The target is the sulfur reduction protein DsrE from Sulfobacillus.

Target sequence: MAKLLVLIVSGPNDPAKVKAGLGFSIVSQQSEQVDDVKICFFADGVEVLAPGAIQPFESLIHKVQELGIFTMACQLHAEQKHLDDVIRKEQPTIDLHYVGEDLVKALTEGYQFVSF

Starting nanobody (VHH), numbered sequentially along the chain: QVQLVESGGGLVQAGDSLTLSCAASGRSLRKYFFGWFRQHPGKEREFVASILWRIGKTYYADSVKGRFTISRDDVKNMVYLQMNSLKPEDTAVYYCAATLRLDGLDLPETYAYWGQGTQVTVSS

Predicted complex (target, then binder):
């Protein structure tokens, strides 16, 4: 059975890819063929979580939260974009941290990575 | 797939408390919503409560809100229904159920896996 890590690397200026990644995570979470789903907002993807950018994605993010899908965001990229404080304040259900070791651990635990 | 076995039913008096247990086994239990339903004689199964395992978020039918509590134990893979202030109208067969689907958590047809049921009888 598959374990899935969805990297959202596209920013809000490419909403189709962001929505595809979130939508695939939701479908995968509801499939018995997938043992676990994780989402990581990475690179430009952290911009999706900013108050001025998040609105087109809010219904999908809400469903991700209601399904309890583990969701993290890269603190380093958020810091470089000056978004770390606002994301931490506005998105308390998203685990904002330095994700590099978590991604390597997921790889060694057999997660299949898919980027959008 | 998920297997569910209920226990803890019995005969109690009005005003008593009772805890039902559901032993869950299978793959990826943490992804599932688990629910309790009950079936009165001659009636369809009705929703009692549900919980999302991973984060512990709970939902209750209005008729039991404030009296019943659903919970889970990660170590023992158990789902519990604590029933307080029991009434004769709580008399039913209680079923544990599981689903991966978010929509319709209060509907029996949403749930793919079911236990065999445990009888609760509340005398006046």
């Amino acid at each position: 059975m598959a374990k899935l890590l969805v990297l959202i690397v596209s920013g809000p200026n490419d909403p189709a890819k962001v929505k595809a990644g979130l939508g695939f995570s939701i479908v995968s979470q509801q499939s018995e063929q997938v043992d676990d789903v994780k989402i990581c907002f990475f690179a430009d993807g952290v911009e999706v979580l900013a108050p001025g950018a998040i609105q087109p994605f809010e219904s999908l993010i809400h469903k991700v939260q209601e399904l309890g899908i583990f969701t993290m965001a890269c603190q380093l990229h958020a810091e470089q974009k000056h978004l770390d404080d606002v994301i931490r304040k506005e998105q308390p259900t998203i685990d904002l941290h330095y994700v590099g070791e978590d991604l390597v651990k997921a790889l060694t635990e057999g997660y299949q990575f898919v980027s959008f | 797939q998920v297997q569910l076995v209920e226990s803890g039913g019995g005969l109690v008096q009005a005003g008593d408390s009772l805890t039902l247990s559901c032993a869950a086994s299978g793959r990826s239990l943490r992804k599932y919503f688990f629910g309790w339903f009950r079936q009165h004689p001659g009636k369809e199964r009705e929703f009692v409560a549900s919980i999302l395992w991973r984060i512990g978020k709970t939902y209750y039918a209005d008729s039991v809100k404030g009296r019943f509590t659903i919970s889970r134990d990660d170590v023992k893979n158990m789902v519990y229904l604590q029933m307080n202030s029991l009434k004769p109208e709580d008399t039913a067969v209680y079923y544990c159920a599981a689903t991966l689907r978010l929509d319709g958590l209060d509907l029996p047809e949403t749930y793919a896996y079911w236990g065999q049921g445990t009888q609760v009888t509340v005398s006046s």

Every structure and outcome below is a computed view of the interface, not a lab measurement.

The first candidate combines R27K, Y32E and Y113F. The binder's Arg27, in CDR1, rests against target Met1 and forms a salt bridge with target Asp35, while its Tyr32 and Tyr113 hydrogen-bond to target Glu32. The predicted effect on binding is strongly unfavorable, and no reliable pose emerges. Y32E would put an acid beside an acid and Y113F removes a bonding hydroxyl, so both are plausible causes, but no single change can be blamed. The starting design remains the reference, meaning the best design so far.

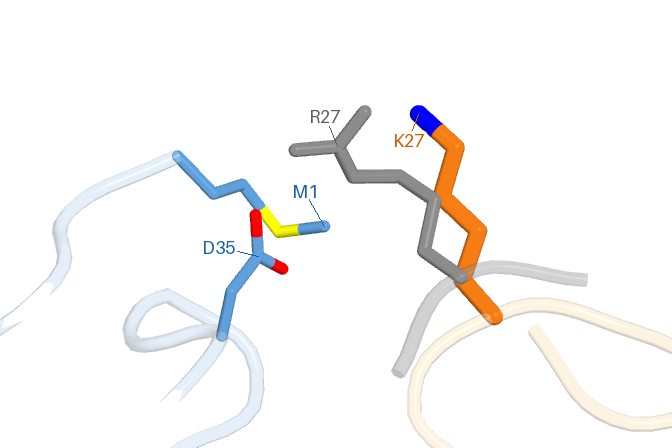
R27K beside target Met1 and Asp35, with the old side chain in gray, the new one in orange and target residues in blue. Dashes in these pictures mark polar contacts in a single prediction; the text follows the consensus of the predictions, so the two can differ.

Next is R101I in CDR3, where the arginine only grazes target Gln30. If we introduce it, we can expect tighter binding. Ile101 settles against Gln30, probably because a compact, branched hydrocarbon fits this helical residue better than a long, flexible, charged chain. This candidate becomes the reference.

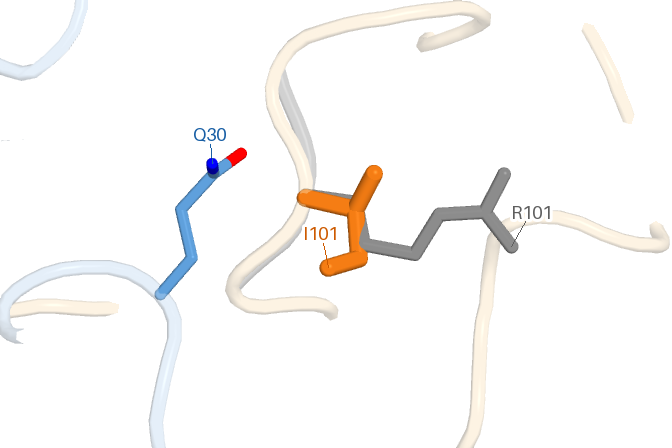
R101I with target Gln30.

R27S alters the arginine that lies against target Met1 and pairs with Asp35. A binder carrying it is predicted to underperform the reference. Ser27 makes no lasting contact, which suggests that the position needs arginine's reach, its positive charge or both. Arg27 stays.

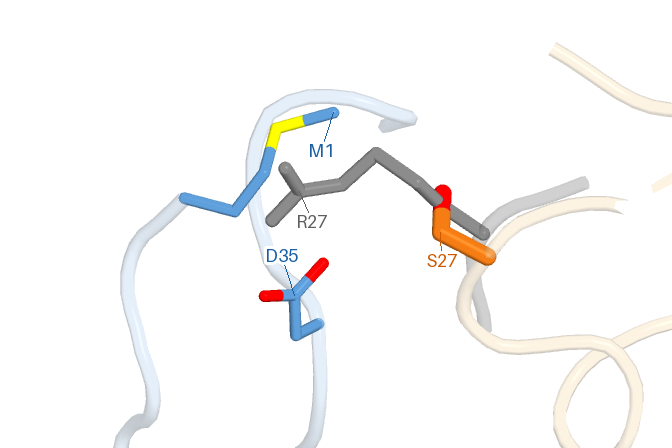
R27S with target Met1 and Asp35.

L107D replaces a CDR3 leucine that has no stable contact with the target. Should this change be made, recognition is expected to continue about as before. The aspartate makes no contact either, which may be why so large a shift in chemistry matters so little. It is not carried forward.

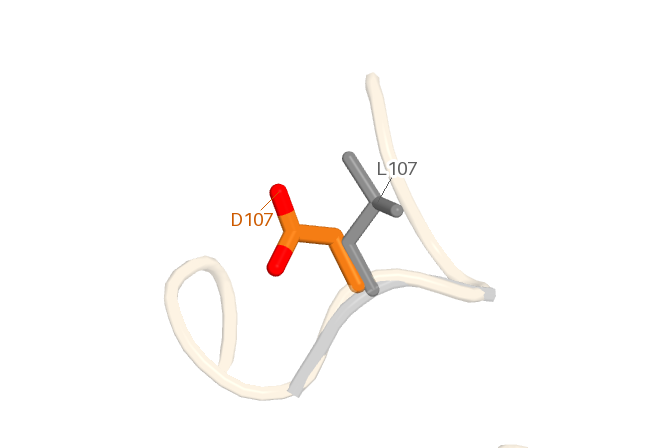
L107D, with no target residue near enough to draw.

D106E lengthens the neighboring acid, which also sits clear of the target. By the prediction, it probably leaves the binder holding on about as tightly. Glu106 keeps the charge and finds no partner with its extra length, and the reference is unchanged.

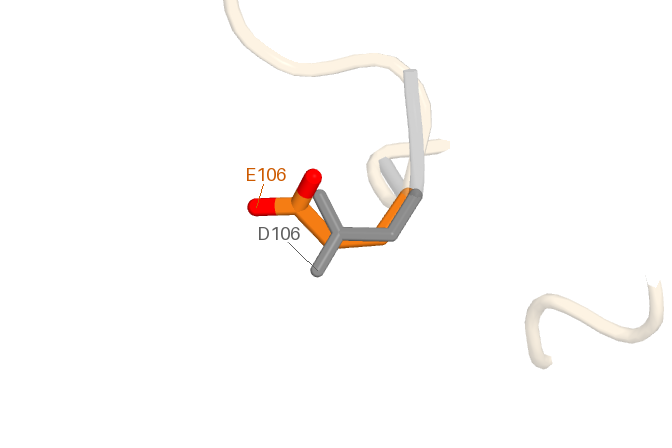
D106E, with no target residue within drawing range.

The next candidate joins I55L and Y59K in CDR2 with L107D. Binder Ile55 lies against target Gly68, Tyr59 brushes target Glu66, and Leu107 has no partner. Benchmarked against the reference, it ranks about equally for predicted binding. Leu55 still covers Gly68, neither Lys59 nor Asp107 engages the target, and binder Tyr32 loses its hydrogen bond to Glu32. The effects may be small or may cancel, and the set is not kept.

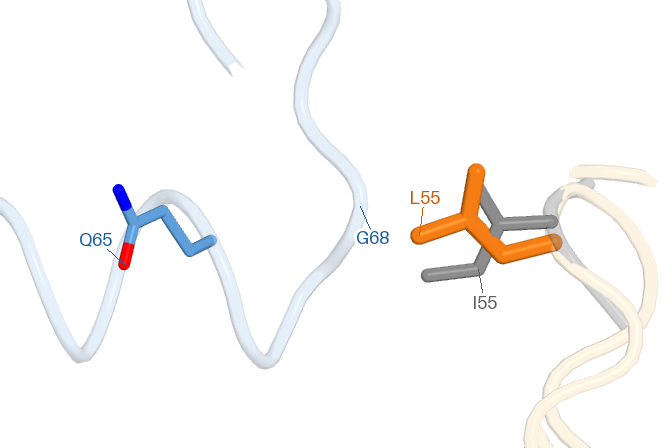
I55L with target Gln65 and Gly68.

F33W enlarges the CDR1 ring that rests on target Leu67. Its computed effect on binding is strongly unfavorable. Trp33 loses the Leu67 contact and merely skims target Glu66. The likely reading is that phenylalanine fits this hydrophobic spot on the helix, while the bulkier indole cannot sit in the same place. Phe33 stays.

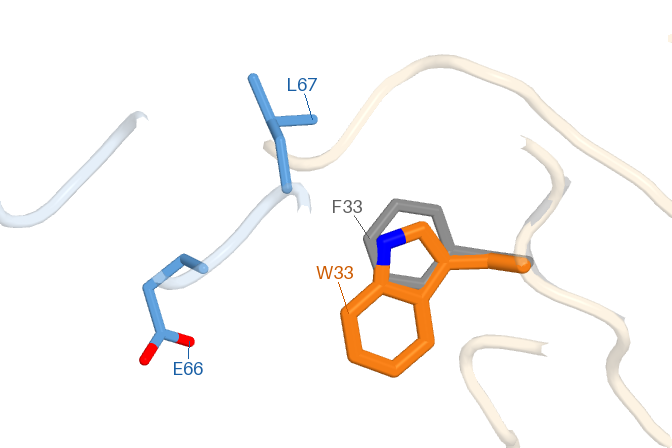
F33W with target Glu66 and Leu67.

Y59I, L100P and L102F come together. Binder Tyr59 lightly touches target Glu66, and Leu100 lies across target Gln30, Ser31 and Glu32. Binder Leu102 leans on Glu66 and Leu67 while its backbone hydrogen-bonds to Gln30. If we introduce all three, we can expect far looser binding. There is no trustworthy pose to inspect. Proline may distort CDR3 and phenylalanine may crowd the target helix, but their effects cannot be separated, and all three are dropped.

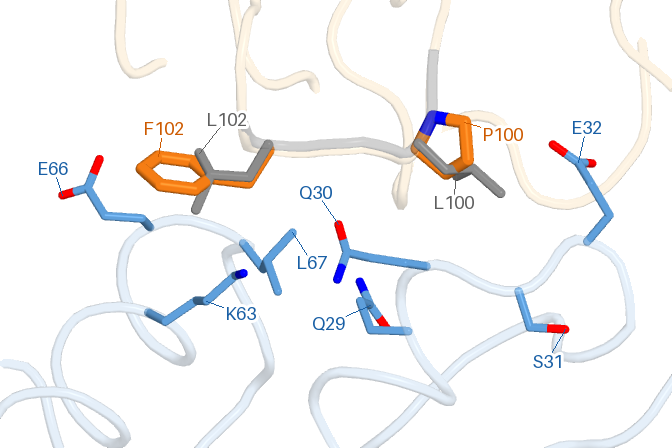
L102F and L100P with target Gln29 to Glu32, Lys63, Glu66 and Leu67.

Another candidate carries R30S, I55L and D106E. Of the old residues, only Ile55 has a steady contact, with target Gly68. This binder roughly matches the reference in modelled binding. Leu55 takes over that contact and Ser30 and Glu106 stay unengaged, which is consistent with so little difference. The reference stands.

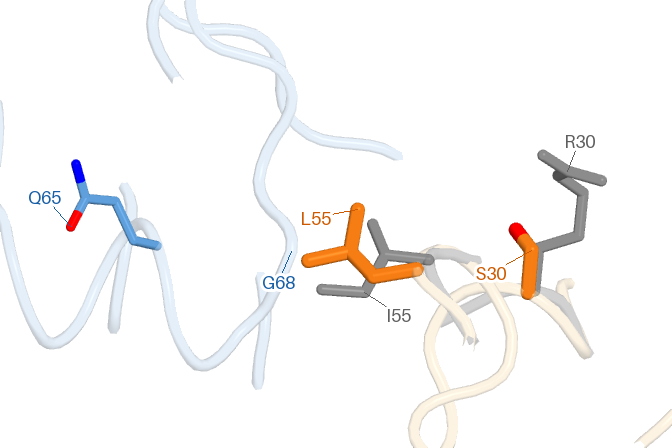
I55L and R30S with target Gln65 and Gly68.

L100N puts a polar amide in place of the CDR3 leucine that spans target Gln30, Ser31 and Glu32. Should it be made, recognition is predicted to deteriorate sharply. Asn100 still touches Gln30 and gains hydrogen bonds to that residue's backbone and to Glu32. However, the packing against Ser31 and Glu32 goes, and binder Lys31 loses its contacts with target Gln29 and Asp35. The new bonds apparently cannot repay the lost fit and the cost of stripping water from an amide. Leu100 stays.

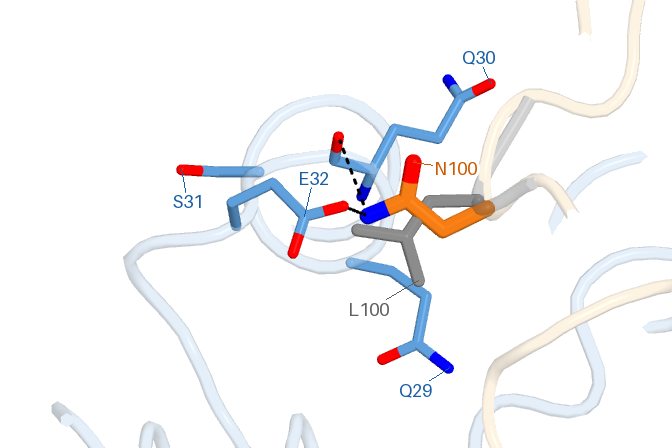
L100N with target Gln29, Gln30, Ser31 and Glu32.

Now take R54K, I101S and D103T. Binder Arg54 hydrogen-bonds to the backbone of target Gly68 and rests on Phe70, Ile101 sits against target Gln30, and Asp103 grazes target Lys63. The prediction is that this set leaves the binder holding much less tightly. Lys54 keeps the Gly68 bond and gains a salt bridge to target Asp36, but leaves Phe70. Ser101 hardly reaches Gln30, and Thr103 has no partner. Binder Leu100 also slips off Ser31, and Leu102 loses its backbone bond to Gln30. A loosened CDR3 may outweigh the new salt bridge, though no change is isolated, and none is kept.

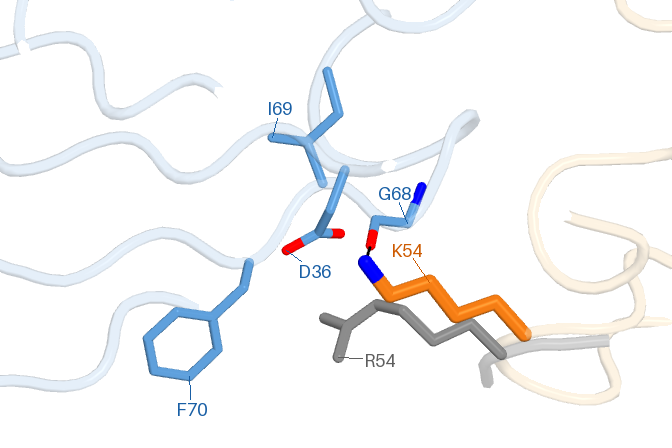
R54K with target Asp36, Gly68, Ile69 and Phe70.

I55L, L102I and A112D follow. Binder Ile55 touches target Gly68, Leu102 engages target Gln30, Glu66 and Leu67, and Ala112 has no steady contact. Set against the reference, this variant ranks lower for predicted binding. The new residues keep the same partners, so the contacts do not explain the drop. Since I55L has appeared in neutral candidates, suspicion falls on the altered branching at 102 or the new charge at 112. The reference stays as it is.

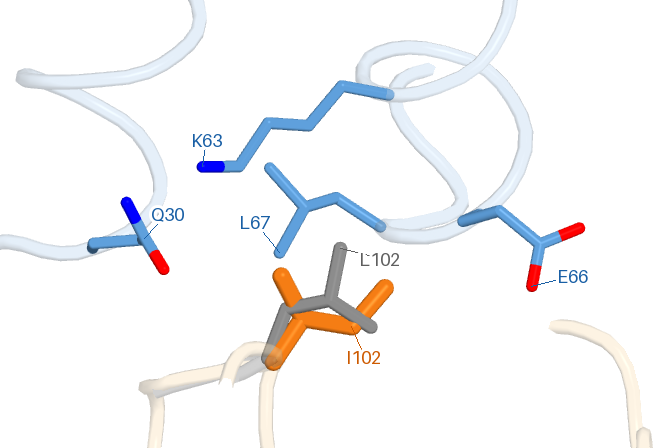
L102I with target Gln30, Lys63, Glu66 and Leu67.

The next combination is R30S, I55L and Y59K. Binder Arg30 has no stable partner, Ile55 meets target Gly68, and Tyr59 just reaches target Glu66. The predicted effect on binding is favorable. Leu55 holds the Gly68 contact while Ser30 and Lys59 make no steady ones, so the contacts offer no clear reason. Each change has already appeared in a neutral candidate, and the credit belongs to the combination. All three join R101I in the new reference.

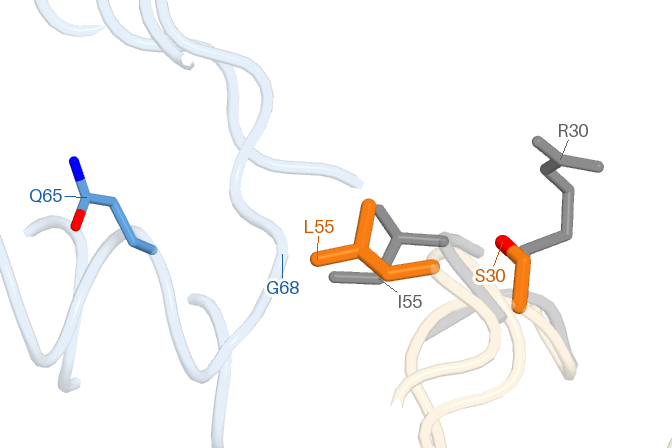
I55L and R30S, drawn with target Gln65 and Gly68.

S28T adds a methyl group to the CDR1 serine that hydrogen-bonds to the backbone and side chain of target Asp35. If we introduce it, we can expect roughly steady binding. Thr28 trades those bonds for packing against Asp35, perhaps a near-even exchange. The binder keeps Ser28.

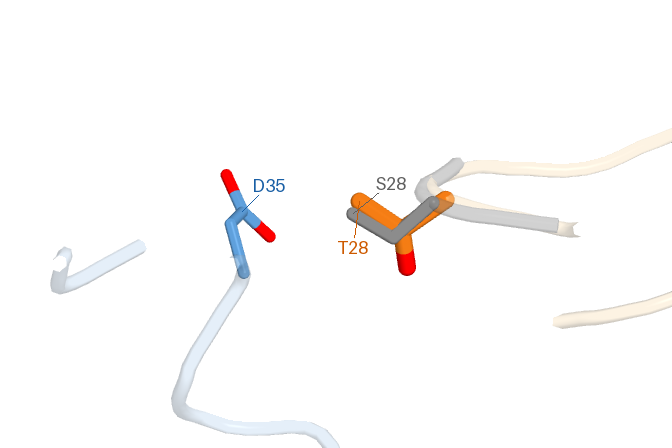
S28T with target Asp35.

K31E reverses the charge of the CDR1 lysine that lies along target Gln29 and hydrogen-bonds to the backbones of Gln29, Ser31 and Val34. This binder is predicted to fall far short of the reference, and it has no dependable pose. Lysine's ammonium group suits a cluster of backbone carbonyl oxygens, whereas glutamate cannot donate to them and is probably repelled by nearby target Asp35 as well. Lys31 stays.

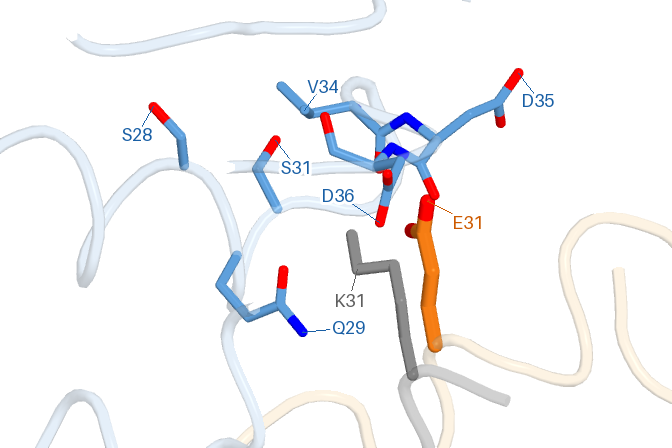
K31E laid onto the earlier design's pose, with target Ser28, Gln29, Ser31, Val34, Asp35 and Asp36.

W53M replaces a CDR2 tryptophan that has no lasting contact with the target. Should this change be made, recognition is expected to improve. Met53 has no such contact either, and binder Ser28 even loses its bond to the backbone of target Asp35, so the contacts leave the gain unexplained. A smaller, more flexible side chain might help CDR2 settle. W53M is carried into the reference.

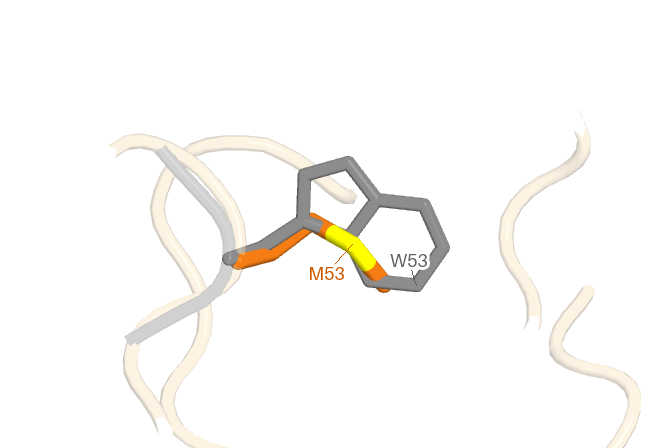
W53M, with no target residue close enough to show.

K31R, Y32L and L102I are tried together. Binder Lys31 bonds to the target backbone at Gln29, Ser31 and Val34, and Tyr32 bonds to target Glu32. Binder Leu102 now touches target Lys63 as well as Gln30, Glu66 and Leu67. As modelled, the set leaves the binder gripping far less tightly. Arg31 keeps the backbone bonds and adds another to Asp35, but no longer lies along Gln29. Leu32 loses Glu32, and Ile102 loses Lys63, which pairs with binder Asp103. Binder Ser28 gives up its bond to Asp35, and Arg54 loses both its Gly68 bond and the salt bridge it makes to target Asp36 in the reference. The losses seem to spread across the interface, with no single change provably responsible, and the set is dropped.

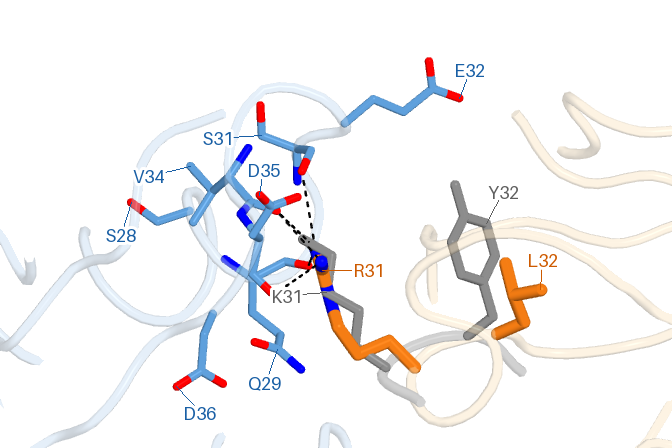
K31R and Y32L with target Ser28, Gln29, Ser31, Glu32 and Val34 to Asp36.

L55K puts a charge on the CDR2 position where leucine covers target Gly68. Compared with the reference, this variant ranks far lower for predicted binding. Lys55 makes no steady contact, although binder Ser28 regains its bond to the Asp35 backbone. Both isoleucine and leucine sit against Gly68, so the spot probably suits a branched hydrocarbon, while lysine prefers water. Leu55 stays.

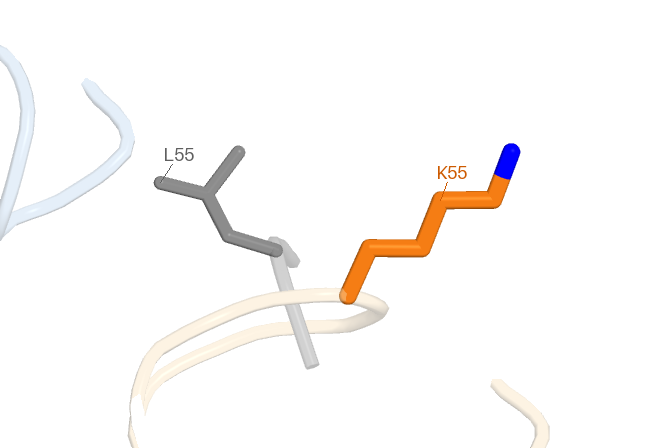
L55K, with the old binder laid onto the new pose and no target residue near enough to draw.

The best design overall carries R30S, W53M, I55L, Y59K and R101I. It is predicted to bind far better than the starting nanobody, with a confidently modelled interface.

Final sequence: QVQLVESGGGLVQAGDSLTLSCAASGRSLSKYFFGWFRQHPGKEREFVASILMRLGKTKYADSVKGRFTISRDDVKNMVYLQMNSLKPEDTAVYYCAATLILDGLDLPETYAYWGQGTQVTVSS

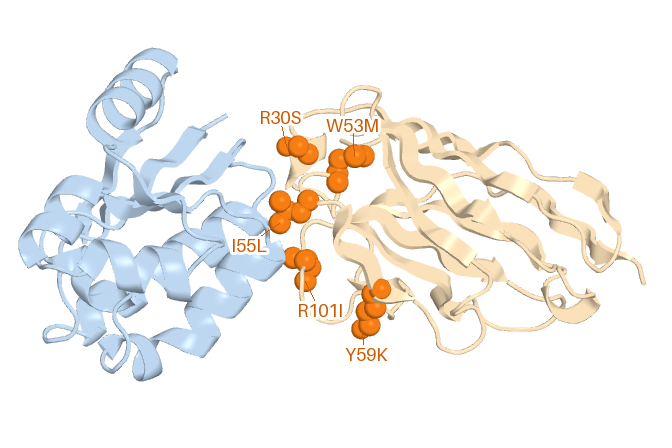
The whole final complex, with the target in pale blue, the binder in pale orange and side chains that differ from the start as orange spheres.

Along the target's stretch from Gln29 to Asp36, the predictions favor positive charges and hydrogen-bond donors. On the binder, that means Lys31 for the backbone carbonyls, Arg27 for Asp35, and Tyr32 and Tyr113 for Glu32, with serine or threonine at position 28. In the final model, binder Arg54 also bridges to target Asp36 and Lys57 to target Glu66, though neither these nor the tyrosines are tested alone.

Elsewhere the predictions favor closely fitted hydrophobic side chains on the binder: Leu100 and Ile101 around target Gln30, Phe33 and Leu102 on the helix bearing target Leu67, and leucine or isoleucine at 55 over target Gly68. Away from the contacts, positions 106 and 107 tolerate the changes tried, and methionine is preferred to tryptophan at 53.

The changes to avoid, on these predictions, are reversing the charge at 31, cutting Arg27 back to serine, enlarging Phe33, and putting polar or charged groups at 55 or 100. A new hydrogen bond or salt bridge does not ensure better predicted binding when existing packing and backbone bonds are lost along the way.